Designing a minibinder for a DUF6057 family protein

The target is a DUF6057 family protein from Leyella stercorea, or possibly one domain of it.

Target sequence: MRRYDVSDRNISMLATYALAKKGELAEHMFDYPVVGVDAMLPNGKDIKFELYPEYQLYVYLGGRYKQTMNARQYINFQRRINRVNKPMADYVLCAHLFDRNLDAFVADLKKYYEVNDSVTLPRHYREALTLYMHTHTAPAIIYKDNVGATDYEDYQVLERKFDNERDRKNALRRMYGNTYWYYYDYQR

The starting design is a minibinder of 65 residues with two helices: HRPLTPSDRRKLRKLLKATRELHRAQREFIDYIVEKGLGVPPSIVDKLKRKQREFRKAYREWEAR

Co-folded model of the target and the binder:
């Protein structure tokens, strides 16, 4: 497993902000290699905007700068007080996905996104919903993605071709490293 | 409340320069992703990492004065 030093974590935080500004956080946040939720926002210590004013980041997310909070604490705080604008919603949803908490993800997705046949959700959210539907007998939402379901079946077929976990992980990384499924199963 | 020595002023100038350079490198990185997406050229990533290290060194030297 690749270790991420402080410099890599700070770069991931900047990339997260840039992807959010582009509107593509949920399209790319779980593309291999994934750094982790701790690198999404400053932590008041070694993960910080040393150059770009952190004030601008927190204004963009609709909140106030909290120098004593790490990323998880800040995201959870903003969620609890219901201060969730559109960019912040993706930080909240991605944090649930980092935790592999599909129930919390679905509960909050319904608050921030329109989930119906006429709206295409971001790629990693579609992948998470496909996994959610596979693992739940009484889902809290109904989401139909026939292409995603077929792709997930192909993922599972490839997975079953390898008895050795190291070989399986390597083979799946090539084909599926940019999927939430690979993160969920192998980037622990 | 002690007055700044000549050494203190050198350290402050280094810190201000490193701050400006890091700011520019981070803006270049963010702007690239916003305009072009991921796949940031290694030269941009390496410059950003270098400017981060230079800033941290200058900041530690300033704090230690």
């Amino acid at each position: 497993m690749r270790r991420y030093d402080v410099s890599d974590r700070n770069i991931s935080m900047l990339a997260t902000y840039a992807l959010a500004k582009k509107g593509e956080l949920a399209e790319h946040m779980f593309d291999y290699p994934v750094v982790g939720v701790d690198a999404m926002l400053p932590n008041g210590k070694d993960i910080k905007f040393e150059l770009y004013p952190e004030y601008q980041l927190y204004v963009y997310l609709g909140g106030r700068y909290k120098q004593t909070m790490n990323a998880r604490q800040y995201i959870n705080f903003q969620r609890r007080i219901n201060r969730v604008n559109k960019p912040m919603a993706d930080y909240v949803l991605c944090a649930h996905l980092f935790d592999r908490n599909l129930d919390a993800f679905v509960a909050d997705l319904k608050k921030y996104y329109e989930v119906n046949d006429s709206v295409t959700l971001p790629r990693h959210y579609r992948e998470a919903l496909t996994l959610y539907m596979h693992t739940h007998t009484a889902p809290a939402i109904i989401y139909k993605d026939n292409v995603g379901a077929t792709d997930y079946e192909d993922y599972q077929v490839l997975e079953r071709k390898f008895d050795n976990e190291r070989d399986r992980k390597n083979a799946l990384r090539r084909m599926y490293g940019n999927t939430y499924w690979y993160y969920y199963d192998y980037q622990r | 409340h002690r007055p700044l020595t000549p050494s203190d002023r050198r350290k402050l100038r280094k810190l201000l320069k490193a701050t400006r350079e890091l700011h520019r490198a981070q803006r270049e990185f963010i702007d690239y992703i916003v305009e072009k997406g991921l796949g940031v050229p290694p030269s941009i990533v390496d410059k950003l990492k270098r400017k981060q290290r230079e800033f941290r060194k200058a900041y530690r030297e300033w704090e230690a004065r």

The target site combines a helical surface, including nonpolar I11, L14, A15, Y17, A18 and L19 and basic K21 and K22, with loop residues such as Y4, D8, E50, L51 and Y52. All structures and outcomes here come from computational prediction, and none from measurement. Each variant changes the working design, meaning the best binder so far, and is compared with it.

Q: The starting design cannot be placed reliably on the target, so binder K17, in the first helix, has no known partners. What does K17E do?

A: Predicted affinity is about the same, and K17 stays. The placement remains uncertain, leaving no contacts by which to interpret the charge reversal.

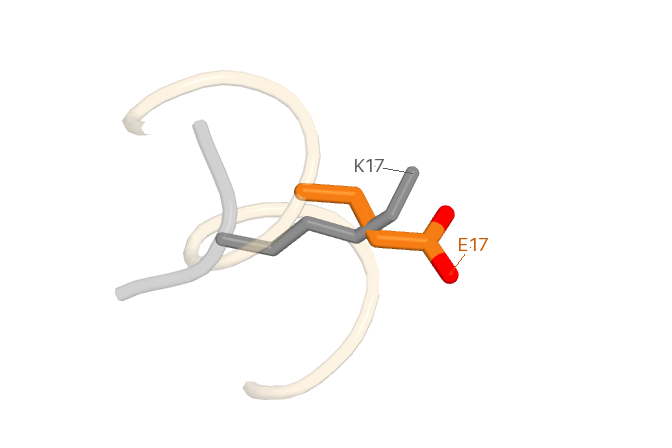
K17E has no target residue near enough to draw; close-ups show the old side chain in gray, the new in orange and target residues in blue. Each close-up shows one of several predicted models, with close polar atoms joined by dashes; the text goes by what most predictions agree on, which may be fewer bonds.

Q: Binder K36, late in the first helix, likewise has no assignable contacts. How does K36H fare?

A: It is predicted to strengthen binding and enters the working design. The binder now adopts a credible position, but H36 makes no consistent contact with the target, so its contacts do not explain the gain.

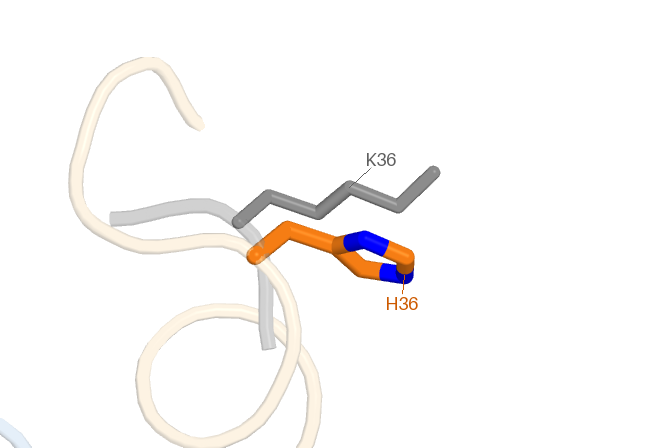
K36H, with no target residue close enough to show.

Q: Binder I30, in the first helix, rests against target L14, Y17 and A18. What follows from I30L?

A: Predicted affinity decreases, so I30 is retained. The variant has no reliable placement. Both side chains are nonpolar and equal in size, which suggests that this patch prefers isoleucine's shape.

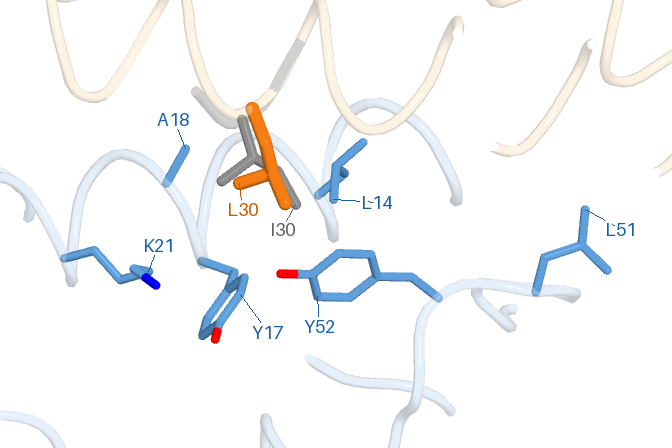
I30L with target L14, Y17, A18, K21, L51 and Y52.

Q: Binder L22, in the first helix, grazes target E50, while binder Q52, in the second, brushes target N10, I11 and E50. What is the effect of L22A/Q52R?

A: The predicted effect is positive, and both substitutions are carried forward. A22 sits against target L51. R52 forms a salt bridge with target E50 and hydrogen bonds to target N10 and the backbone of target K48. A long, positive side chain plausibly suits this acidic loop, but neither substitution can be credited alone.

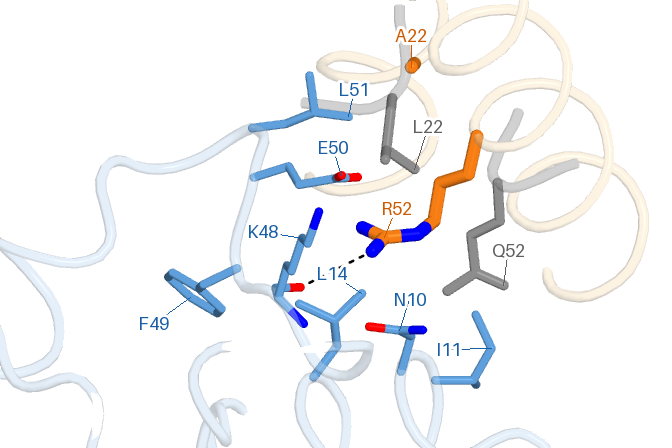
L22A/Q52R with target residues including N10, K48, E50 and L51.

Q: Binder F55, in the second helix, lies against target E50 and L51. What happens with F55M?

A: Predicted binding is essentially unchanged, and F55 remains. Methionine keeps the contact with target E50, while both it and binder A22 lose their packing with target L51. An aromatic ring appears dispensable here.

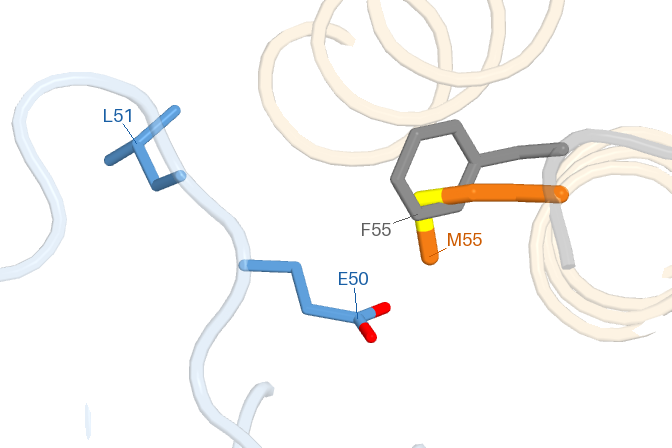
F55M beside target E50 and L51.

Q: Binder K49, also in the second helix, contacts target I11. How does K49L compare?

A: This substitution is expected to help and joins the working design. L49 still meets target I11, and binder R52 moves its salt bridge from target E50 to D8. Leucine may be a better neighbor for nonpolar I11 than charged lysine, though the shifted bridge could also contribute.

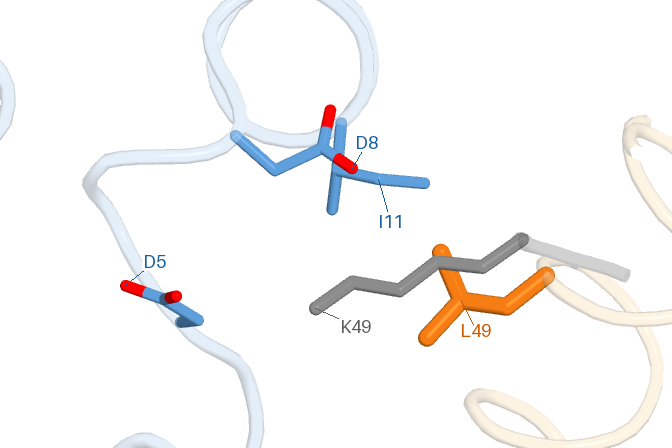
K49L with target D5, D8 and I11.

Q: Binder V34, in the first helix, nestles against target A18 and K21, and its backbone hydrogen bonds to target K22. What does V34L do?

A: Predicted affinity decreases sharply, so V34 stays. Leucine keeps the hydrogen bond but lies against target K21 and K22, leaving A18. Binder I30 loses target Y17, and binder R52 regains its bridge to target E50. Leucine, which branches farther from the backbone, may fit poorly over the small alanine.

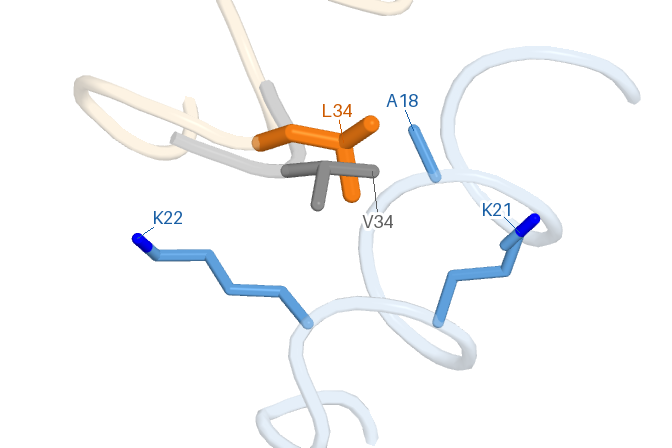
V34L beside target A18, K21 and K22.

Q: Binder A22 now makes only glancing contact with target L51. What comes of A22N?

A: Predicted affinity increases, and N22 is adopted. Asparagine itself only skims target E50, but binder H23 gains a hydrogen bond to the backbone of target Y52, and binder F55 shifts from target L51 to E50. The benefit may be indirect, through better seating of neighboring residues on this loop.

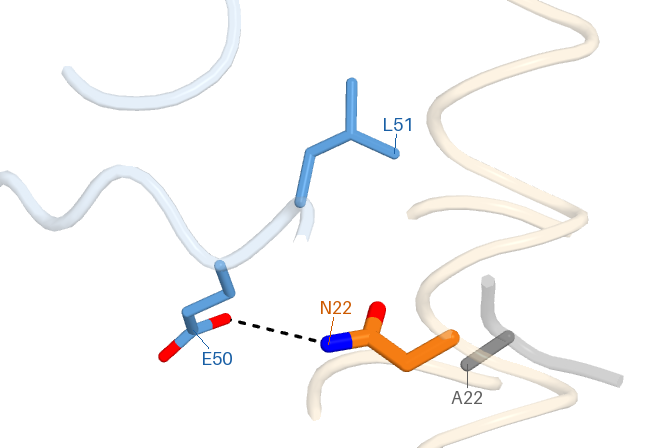
A22N near target E50 and L51.

Q: Binder R27, in the first helix, lightly brushes target L51. How does R27K fare?

A: It is predicted to weaken binding greatly, and R27 is kept. Lysine preserves the charge and settles against target Y52, so the contacts offer no clear explanation.

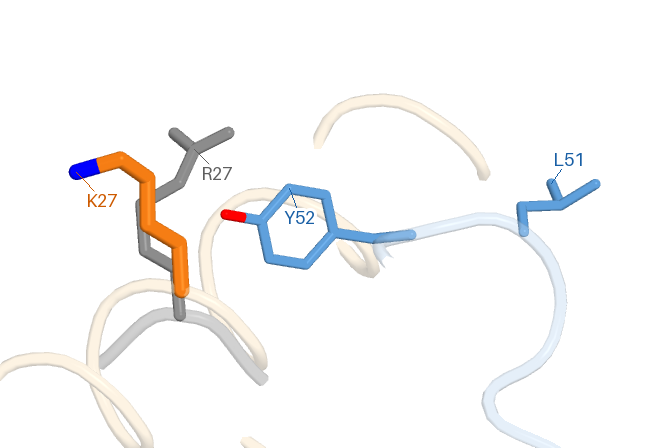
R27K with target L51 and Y52.

Q: Binder V34 still meets target A18 and K21, with its backbone bonded to target K22. What about V34I?

A: The predicted effect is neutral, and the working design keeps valine. Isoleucine preserves these contacts, although binder I30 loses its packing with target K21. Unlike leucine, valine and isoleucine both branch at the beta carbon, which may be what this position needs.

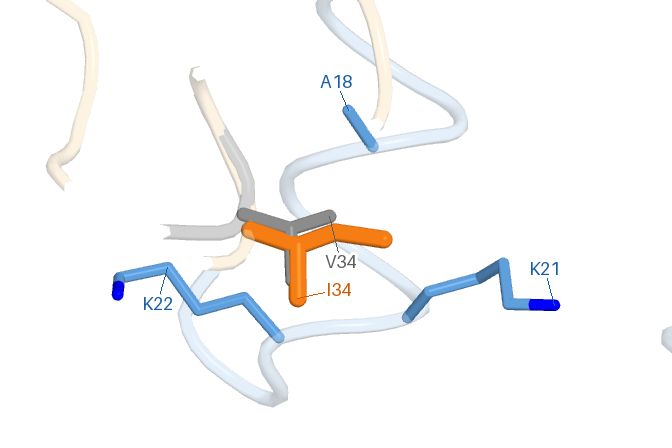
V34I beside target A18, K21 and K22.

Q: Binder I33, in the first helix, covers target A15, A18 and L19. What is the effect of I33L?

A: It is expected to hurt badly, so I33 remains. The binder can no longer be positioned with confidence. As at binder position 30, a surface containing small alanines seems to distinguish between side chains of equal volume but different shape.

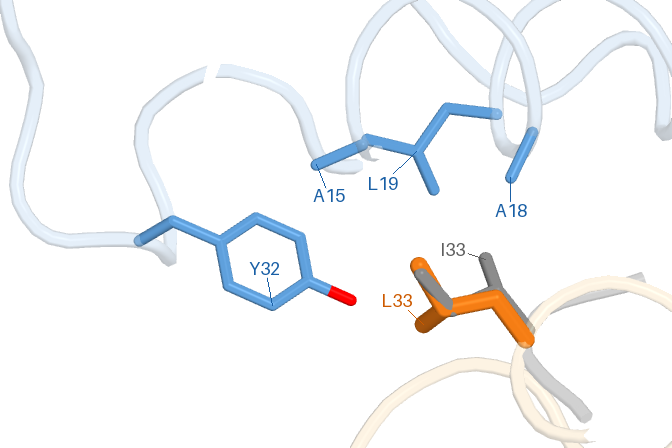
I33L with target A15, A18, L19 and Y32.

Q: In the first helix, binder R24 has no consistent target partner, and binder R27 grazes target L51. What does R24A/R27K do?

A: The predicted effect is strongly negative, and both arginines stay. A24 finds no partner, and K27 again meets target Y52. Binder T19 and F55 gain packing with target L51, but binder H23 loses its hydrogen bond to Y52. R27K alone could account for the decline, so the role of R24A is unresolved.

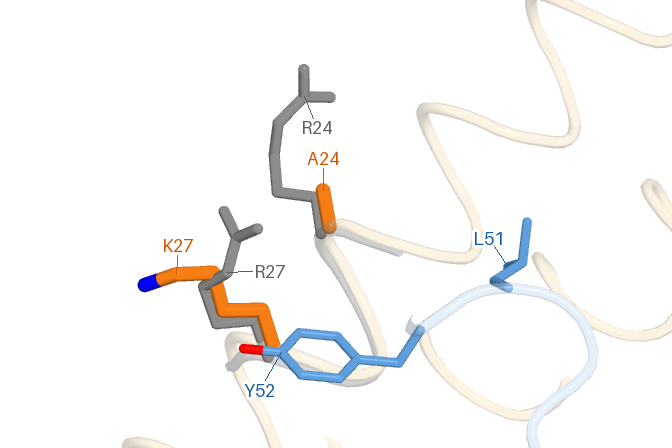
R24A/R27K with target L51 and Y52.

Q: Binder G37, in the loop between the helices, just reaches target K22. What happens with G37A?

A: Predicted affinity decreases steeply, and glycine is retained. The variant has no dependable placement. The turn may need backbone angles that favor glycine, or it may lack room for even a methyl group.

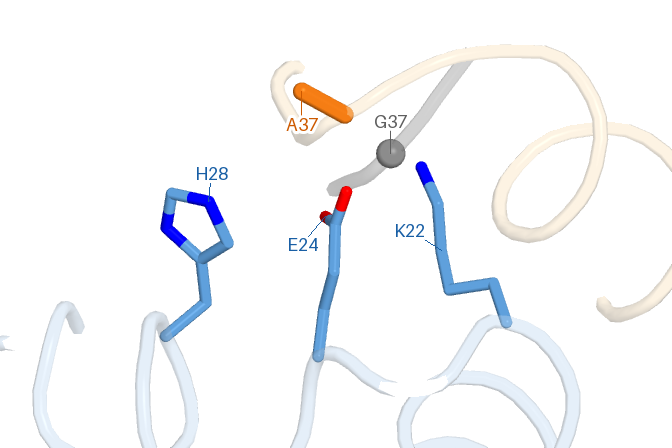
G37A near target K22, E24 and H28.

Q: Binder P41, in the same loop, makes no lasting contact with the target. How does P41D compare?

A: This variant is predicted to weaken binding substantially, so P41 stays. Aspartate also lacks a steady partner, and binder F29 loses contact with target Y4. Proline's rigidity may help hold the binder in the shape the interface requires.

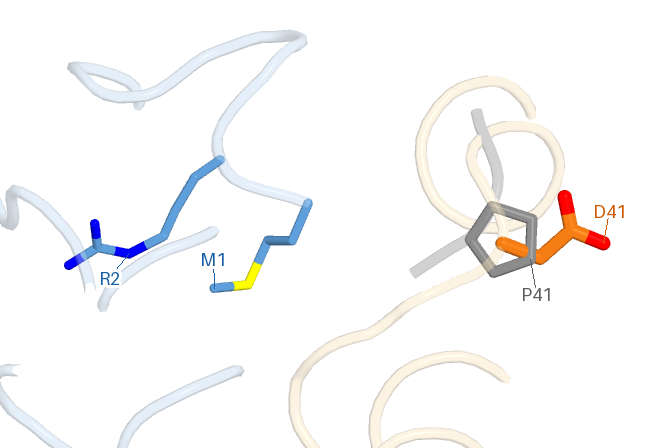
P41D with target M1 and R2.

Q: Binder G37 still lies at the edge of contact with target K22. What does G37Y do?

A: It is expected to hurt severely, and G37 remains. Placement again becomes uncertain. With small alanine and bulky tyrosine faring alike, the likely problem is the loss of glycine itself.

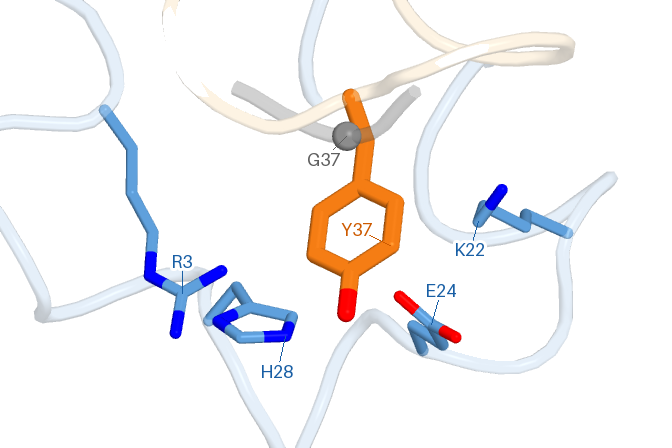
G37Y near target R3, K22, E24 and H28.

Q: Binder H23, in the first helix, leans on target L51 and Y52 and hydrogen bonds to the Y52 backbone. What follows from H23L?

A: Predicted affinity decreases markedly, so H23 is kept. Leucine touches both target residues but cannot make the hydrogen bond, and binder I30 loses target K21. Nonpolar contact alone appears insufficient here.

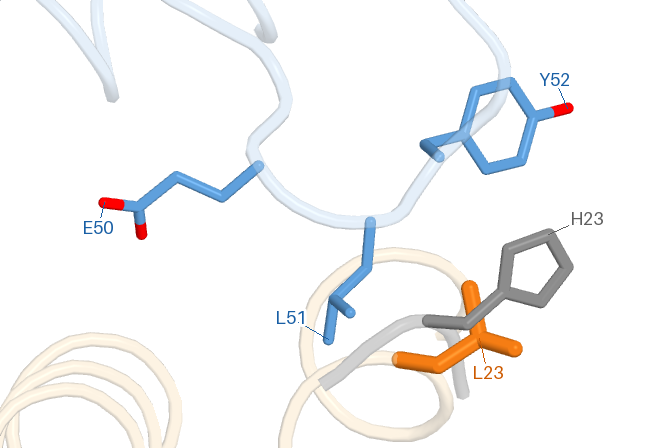
H23L beside target E50, L51 and Y52.

The best design overall carries L22N/K36H/K49L/Q52R relative to the start. Its modelled interface is confident, and its predicted binding is far stronger.

Final sequence: HRPLTPSDRRKLRKLLKATRENHRAQREFIDYIVEHGLGVPPSIVDKLLRKRREFRKAYREWEAR

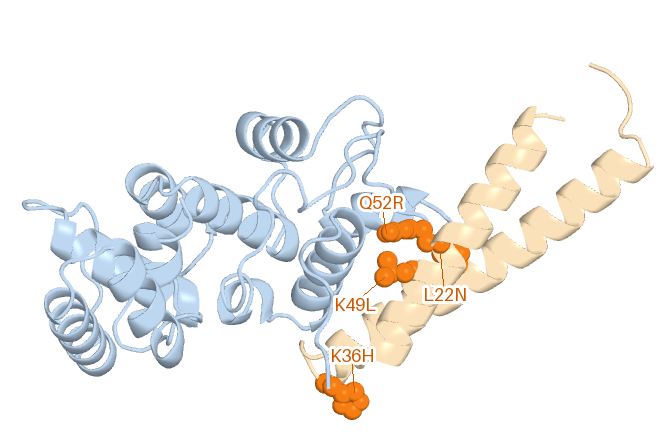
The final complex, with the target pale blue, the binder pale orange and side chains that differ from the start as orange spheres.

The predictions favor a closely fitted nonpolar face against the target's helical surface. Binder F29 covers target Y4, I11, L14 and A15, while binder I30, I33 and V34 surround target A18. Those three positions favor beta-branched side chains, with valine or isoleucine accepted at 34. Binder L38, V45, L48 and L49 extend this face over target Y4, I11, L14, L19 and H28.

Around it, the predictions favor polar and positive partners. Binder H23 and Q26 hydrogen bond to the backbones of target Y52 and E50, respectively. Binder R52 pairs with target D8, and binder R56 with target E50 and N10. Binder position 55 accepts phenylalanine or methionine against target E50.

The predictions also favor binder N22, R27, H36, G37 and P41, despite their little direct contact. The binder changes they argue against are leucine at 23, 30, 33 or 34, lysine at 27, a side chain at 37 and aspartate at 41.